# A nanobody against a DUF234 domain-containing protein

Target, a DUF234 domain-containing protein: MFRFTKIGKWWHKDKEIDILALNEKTKEILFAECKWQNKVNALKIAKELAEKTQYVQWHNNKRKETFAIFAKSFSKRINEYEGRKVYCFDLKDLENYWKIFKRKINSGVANLLYN

Starting nanobody, numbered sequentially along its chain: QVQLQESGGGLVAAGGSLRLSCAASGNTFSGYTFGWYRQAPGKERELVASISPGGRTYYADSVKGRFTISRDNAKNTVYLAMASLKPEDTAVYYCAADNSRGLGDFIYFGNDYDYWGQGTQVTVSS

Backbone model:
Amino acid sequence: MFRFTKIGKWWHKDKEIDILALNEKTKEILFAECKWQNKVNALKIAKELAEKTQYVQWHNNKRKETFAIFAKSFSKRINEYEGRKVYCFDLKDLENYWKIFKRKINSGVANLLYN
Amino acid sequence: QVQLQESGGGLVAAGGSLRLSCAASGNTFSGYTFGWYRQAPGKERELVASISPGGRTYYADSVKGRFTISRDNAKNTVYLAMASLKPEDTAVYYCAADNSRGLGDFIYFGNDYDYWGQGTQVTVSS
């Protein structure tokens, strides 16, 4: 399970990342997109994420990056993009994740995933 | 270091309005995300509204359309304009601040801001 100390939404000009979660101690950062539609191509989303993350100014040469993509279903899944782990979560995954995460959340930072 | 001081709370009739202010001290106001939180007795503290360094805003569904967060970087002050107040808005309101860490426009979803004010009581009577 990814542990984070801060989680939120990020913008730069017209660019958005739906979820940005970071761990300040480990320098791990998760970039996530929520595409609430069927037959999402995860490769396309990961490419778009990679272009946007260049503008996220946080430990750029030292951080460990992870991608997550949430969708109703996927037409294409991937598990890696340019050295980053990629997690693809569909509706069934989200239902299971919500149950597990809700039980294990004991910090204010993690509560944002339920809201 | 950032110090936060809320003001503007009080007793108001349902349907009324209040404006809360949060005065921030320190040299880095413009690089901070600010949030207004509230906590009613026996309840957990909840995010009401937040504003990024660049002025992007977020509102909880329960206050959307009634509350407005704003910031005045020249005065190092964040405001919460509250209109159409309801008894369920009764709570202690807290200002919170967190360094954007060079992220730019970033709004935190959690309760783990680095700096918190002491709170100001808002009581809405029926």

All structures here are computed, and the effect of each replacement is inferred from a prediction model's score for the interface rather than measured.

## CDR3 at the target's strands and Glu24

The first mutant changes binder Phe106 to Gln. In the starting design, our current lead, this CDR3 ring lies against target Gly8, Lys9, Trp10 and Leu20. The replacement is predicted to weaken binding severely, and the model cannot place the nanobody with confidence. A flexible, polar amide is probably a poor substitute for a flat ring on this largely nonpolar patch.

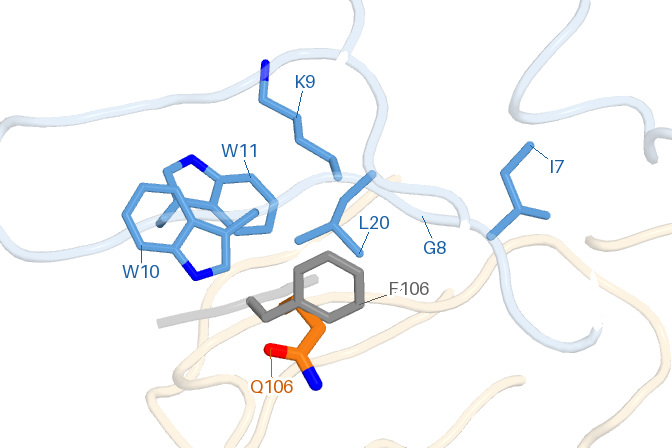
Binder Phe106 to Gln near target Gly8, Lys9, Trp10 and Leu20, with the old side chain gray, the new one orange and target residues blue. Dashes in these pictures mark polar contacts in a single prediction; the text follows the consensus of the predictions, so the two can differ.

Now consider binder Arg101 to Glu. The arginine forms a salt bridge with target Glu24 and rests against both Glu24 and Lys6, the latter sharing its positive charge. Predicted binding is essentially unchanged, so the lead stays. Glu101 only grazes target Gln57; elsewhere, binder Leu103 gains contact with target Leu22, and binder Asp112 loses its backbone hydrogen bond to Lys6. The salt bridge appears dispensable, perhaps because repulsion from Lys6 offsets it.

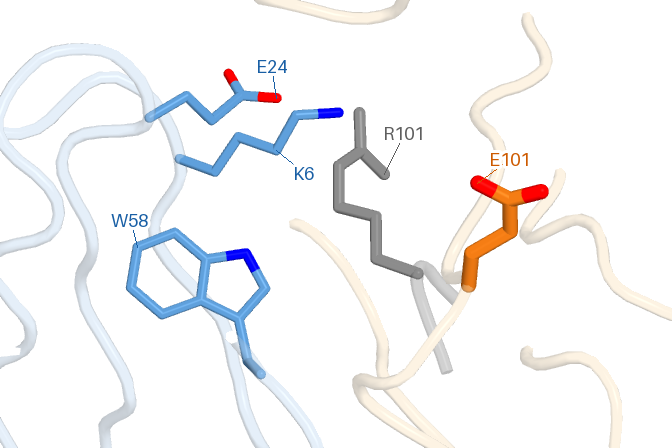
Binder Arg101 to Glu, with target Lys6, Glu24 and Trp58.

The next replacement is binder Phe106 to Tyr, again at the ring touching target Gly8, Lys9, Trp10 and Leu20. This mutant is predicted to bind more tightly and becomes the current lead. Tyrosine keeps the packing and adds hydrogen bonds to the backbone of Gly8 and Leu20. The likely advantage is that its hydroxyl finds polar partners while the ring still covers the nonpolar surface.

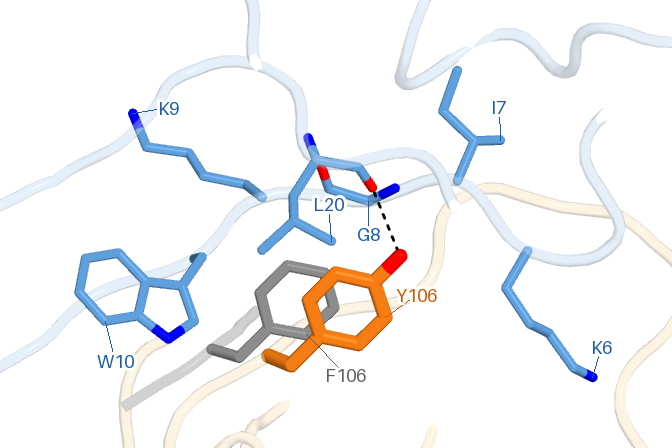
Binder Phe106 to Tyr among target Gly8, Lys9, Trp10 and Leu20.

With Tyr106 in place, binder Gly102 goes to Thr. The glycine makes only glancing contact with target Gln57. The predicted effect is negative. Threonine engages Gln57 no further, and although binder Leu103 reaches target Leu22, binder Arg101 loses its packing against Lys6 and Glu24. Glycine permits backbone angles that a beta-branched residue resists, so the cost may lie in the shape of the loop.

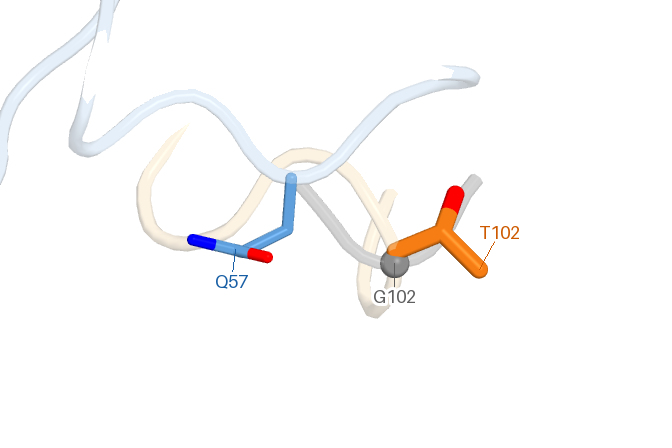
Binder Gly102 to Thr beside target Gln57.

Binder Tyr108 to Phe removes the hydroxyl from a ring that leans on target Lys6 and Ile7. The score is about level with the lead's, and Tyr108 is retained. Phenylalanine still touches Lys6, though no longer Ile7. This hydroxyl had no hydrogen bond with the target to lose, which may explain why it matters less than the one at binder position 106.

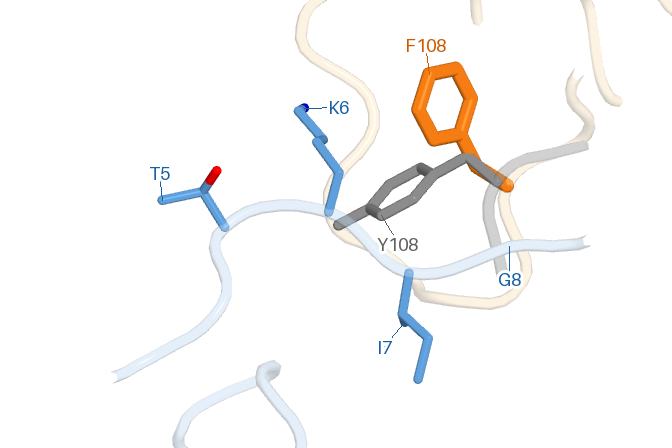
Binder Tyr108 to Phe, with target Thr5, Lys6, Ile7 and Gly8.

Another mutant takes binder Tyr106 to Glu. The tyrosine covers target Gly8, Lys9, Trp10 and Leu20 and hydrogen-bonds to the backbone there. By the score, the mutant is far inferior. No reliable binding arrangement emerges. Together with the glutamine result, this suggests that polar groups alone cannot serve this site without a ring, and burying a carboxylate would carry a further cost.

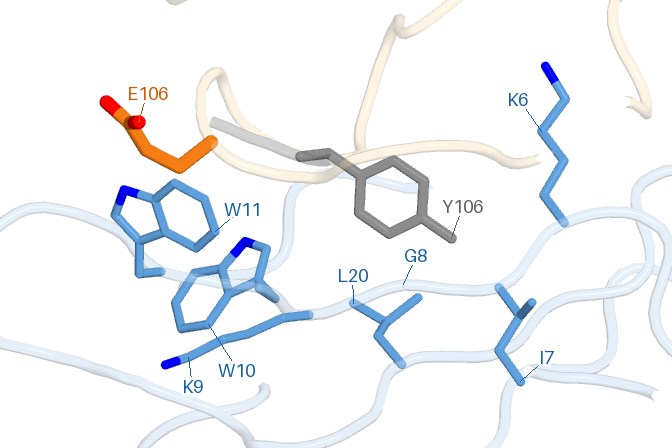
Binder Tyr106 to Glu near target Gly8, Lys9, Trp10 and Leu20.

## Contacts around target Trp11 and Lys6

Next comes binder Asp105 to Gln. The aspartate lies against target Trp11, and their backbones are hydrogen-bonded. The replacement is predicted to impair binding greatly. Yet glutamine preserves both interactions. Elsewhere, binder Arg56 trades its hydrogen bond to the target Lys13 backbone for a salt bridge with target Glu16, and binder Arg101 stops packing against Lys6. These shifts do not readily explain so large a loss; the short, charged aspartate may help hold the loop in shape.

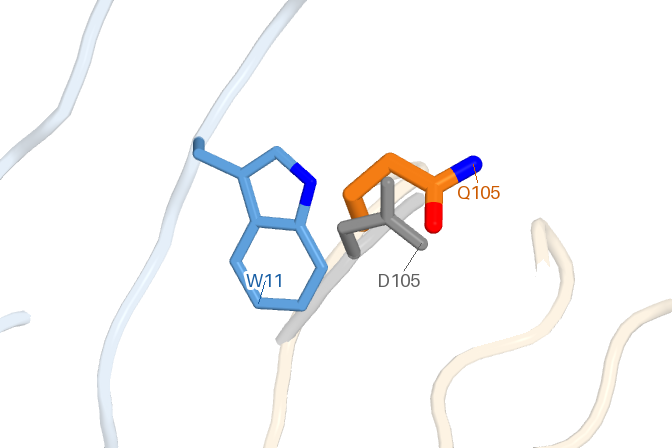
Binder Asp105 to Gln beside target Trp11.

Binder Arg101 to Tyr puts a ring in place of the side chain that touches target Lys6 and pairs with Glu24. This mutant is predicted to bind more weakly. Tyrosine still contacts both residues, with a hydrogen bond to Glu24 replacing the salt bridge. Lost positive charge is an unlikely explanation, since glutamate was tolerated. A bulky, rigid ring may simply fit this polar spot less well.

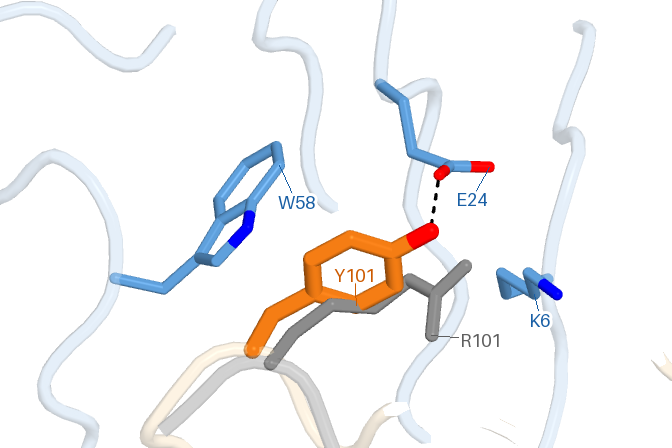
Binder Arg101 to Tyr, with target Lys6, Glu24 and Trp58.

In CDR2, binder Arg56 is changed to Lys. The arginine rests on target Trp11 and donates a hydrogen bond to the backbone of Lys13. The predicted effect is neutral, and the lead keeps its arginine. Lysine maintains the Trp11 contact without that hydrogen bond, which therefore seems to contribute little. Either long, positive side chain can apparently lie along the indole ring.

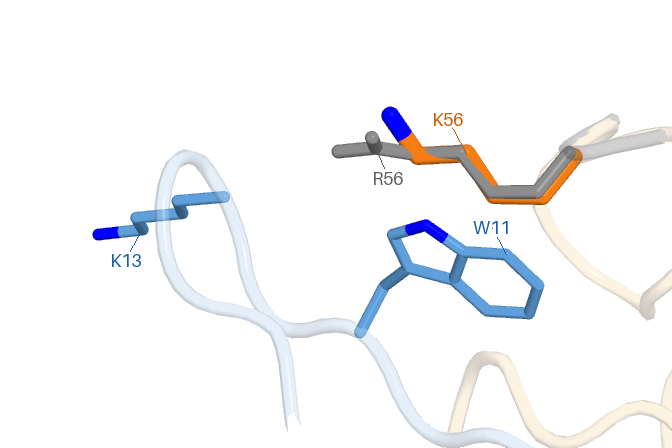
Binder Arg56 to Lys, with target Trp11 and Lys13.

## CDR3 between the target's strand and helix

Binder Phe109 to Ile alters a residue that spans strand and helix. The phenylalanine touches target Gly8 and Lys9 on one side and target Gly108, Val109 and Leu112 on the other, with backbone hydrogen bonds to target Ile7 and Asn106. Isoleucine is predicted to weaken binding. It keeps those bonds and the helix contacts, but packs against Ile7 and no longer Lys9. Around target Lys6, binder Asp112 gains contact while binder Arg101 loses it. A smaller, branched side chain probably fills this space less completely than a ring.

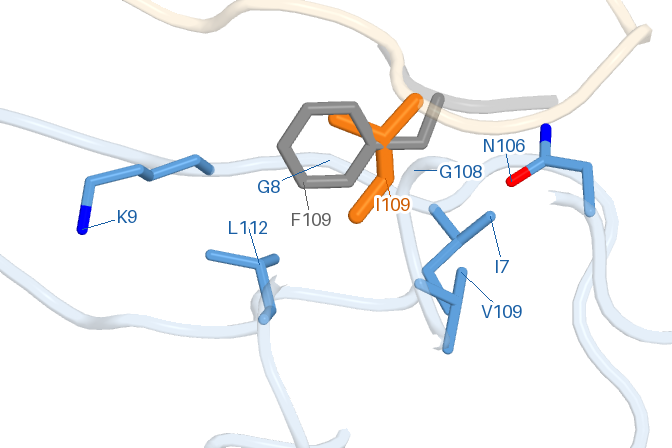
Binder Phe109 to Ile among target Ile7, Gly8, Lys9, Val109 and Leu112.

Binder Ile107 to Leu exchanges one isomer for another. The isoleucine sits against target Trp11 and makes a backbone-to-backbone hydrogen bond with Lys9. This replacement is predicted to strengthen binding greatly, and the mutant becomes the current lead.

Leucine makes the same direct contacts, but its surroundings change. Binder Tyr58, in CDR2, now reaches the target helix, hydrogen-bonding to the Gly108 backbone and packing against Val109 and Leu112. Meanwhile, binder Arg56 loses its bond to target Lys13, binder Tyr106 its packing on Lys9, and binder Asp112 its bond to Lys6. Moving the branch point one carbon away from the backbone may let the nanobody settle against the helix.

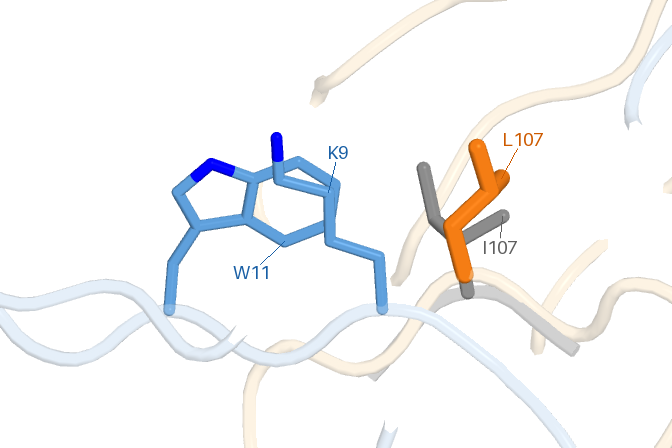
Binder Ile107 to Leu, with target Lys9 and Trp11.

On this new lead, binder Leu107 goes to Arg, at the position that touches target Trp11 and pairs with the Lys9 backbone. The predicted effect is strongly negative, and the model finds no trustworthy placement. Arginine can stack on tryptophan, but here its length and its positive charge near Lys9 probably suit the site poorly.

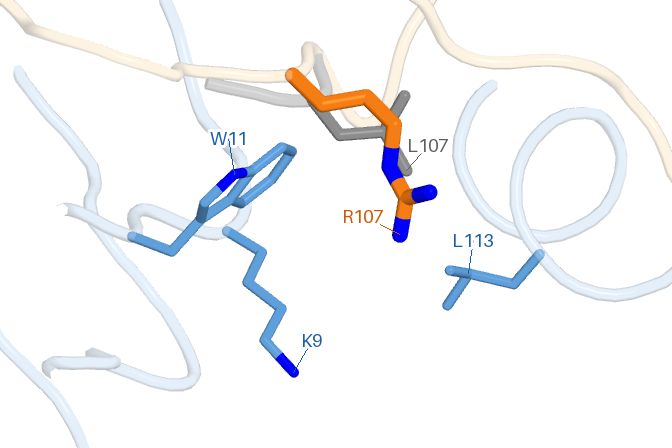
Binder Leu107 to Arg, with target Lys9, Trp11 and Leu113.

Next, binder Phe109 is changed to Asn. In the current lead, the ring contacts target Ile7, Gly8, Lys9, Ile105, Val109 and Leu113, while its backbone bonds to target Ile7 and Asn106. The mutant is predicted to bind much more weakly. Its position on the target is too uncertain for contacts to be assigned. A small polar amide would leave this hydrophobic space underfilled, consistent with the milder loss for isoleucine, which is at least nonpolar.

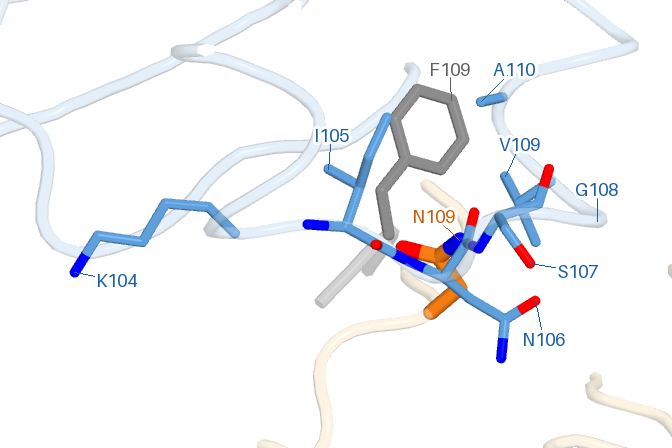
Binder Phe109 to Asn, overlaid on the lead's pose, with target Ile105, Asn106, Gly108 and Val109.

## Binder side chains facing target Glu24 and Trp11

Binder Arg101 to Gln removes the charge that pairs with target Glu24 and lies close to Lys6. The score shows no appreciable difference, and Arg101 remains. Glutamine touches Glu24 and hydrogen-bonds to it, without contacting Lys6. Positive, negative and neutral flexible side chains have now all proved comparable here, suggesting that charge matters little at this position.

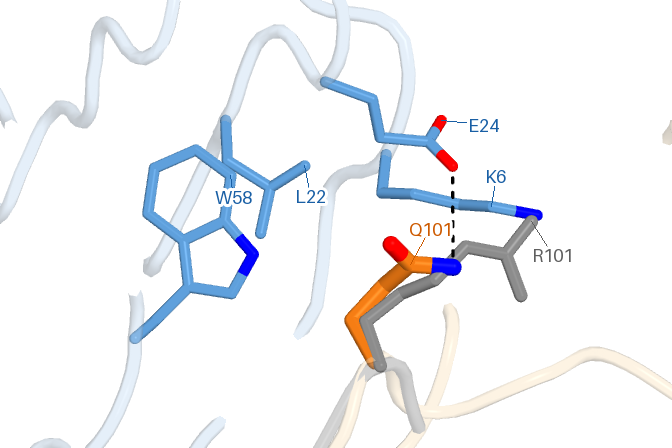
Binder Arg101 to Gln, with target Lys6, Leu22, Glu24 and Trp58.

Binder Asp105 to Phe introduces a ring at the residue that lies against target Trp11 and bonds to its backbone. Binding is predicted to be severely impaired, and the model gives no dependable pose. A neighbouring tryptophan evidently does not guarantee a place for another aromatic group. Both glutamine and phenylalanine are larger than aspartate and uncharged, so either size or charge could be responsible.

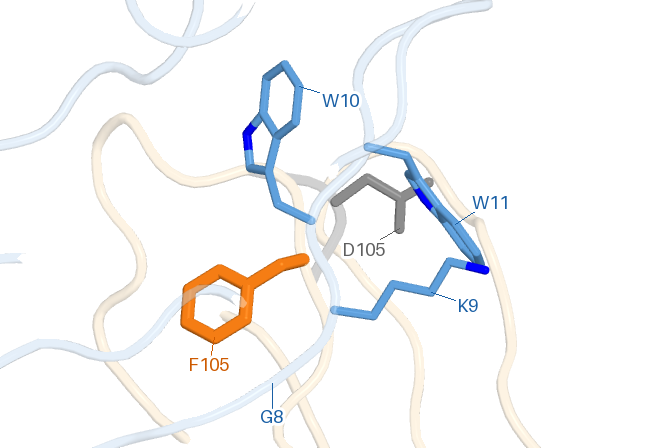
Binder Asp105 to Phe near target Gly8, Lys9, Trp10 and Trp11.

In binder Leu107 to Thr, a smaller polar residue replaces the leucine that contacts target Trp11 and the Lys9 backbone. This mutant is markedly inferior by the score. Threonine retains both contacts, but binder Tyr58 loses its packing on target Val109, and binder Tyr106 disengages from target Ile7. The contacts that binder Arg56, Tyr106 and Asp112 gave up with leucine all return. Threonine is beta-branched like isoleucine, so branching next to the backbone may favor the earlier arrangement, with lower hydrophobicity a possible added cost.

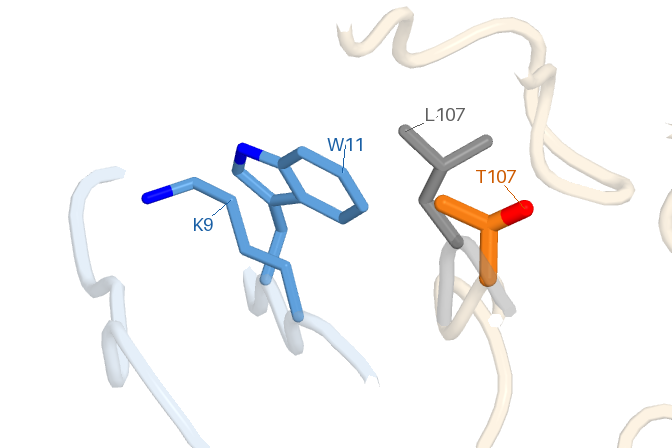
Binder Leu107 to Thr, with target Lys9 and Trp11.

## What the target asks of a binder

The best design overall carries Phe106 to Tyr and Ile107 to Leu. It is far superior to the starting nanobody by the score, and its interface is modelled with confidence.

Its sequence is: QVQLQESGGGLVAAGGSLRLSCAASGNTFSGYTFGWYRQAPGKERELVASISPGGRTYYADSVKGRFTISRDNAKNTVYLAMASLKPEDTAVYYCAADNSRGLGDYLYFGNDYDYWGQGTQVTVSS

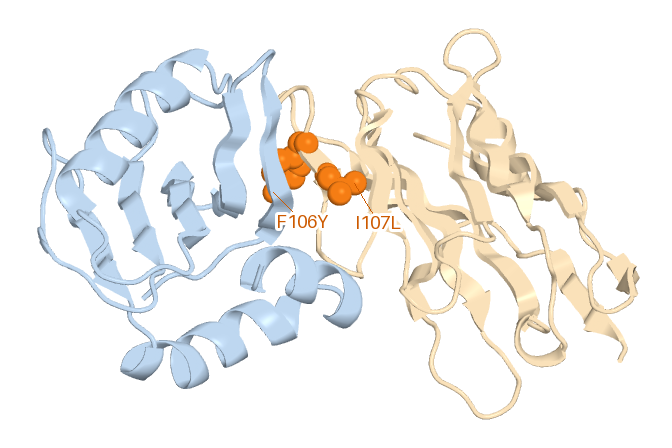
The whole final complex, with the target pale blue, the binder pale orange and the side chains that differ from the start shown as orange spheres.

The predictions favor a CDR3 that runs along the target's strand, with the backbones of binder residues 105, 107 and 109 bonded to target Trp11, Lys9 and Ile7, respectively. On this scaffold, they prefer aspartate at binder position 105, tyrosine at 106 to cover target Trp10 and Leu20 while bonding to the nearby backbone, leucine at 107 against Trp11, and phenylalanine at 109 between strand and helix. Binder Tyr58 adds helix contacts, and binder Asp98 and Asp114 form salt bridges with target Lys6, though none of these was varied.

There is more freedom at binder position 56 (arginine or lysine), 108 (tyrosine or phenylalanine) and 101 (arginine, glutamate or glutamine). The predictions argue against giving up the ring at 106 or 109, beta-branched or long positive side chains at 107, larger uncharged residues at 105, tyrosine at 101, and threonine in place of the glycine at 102.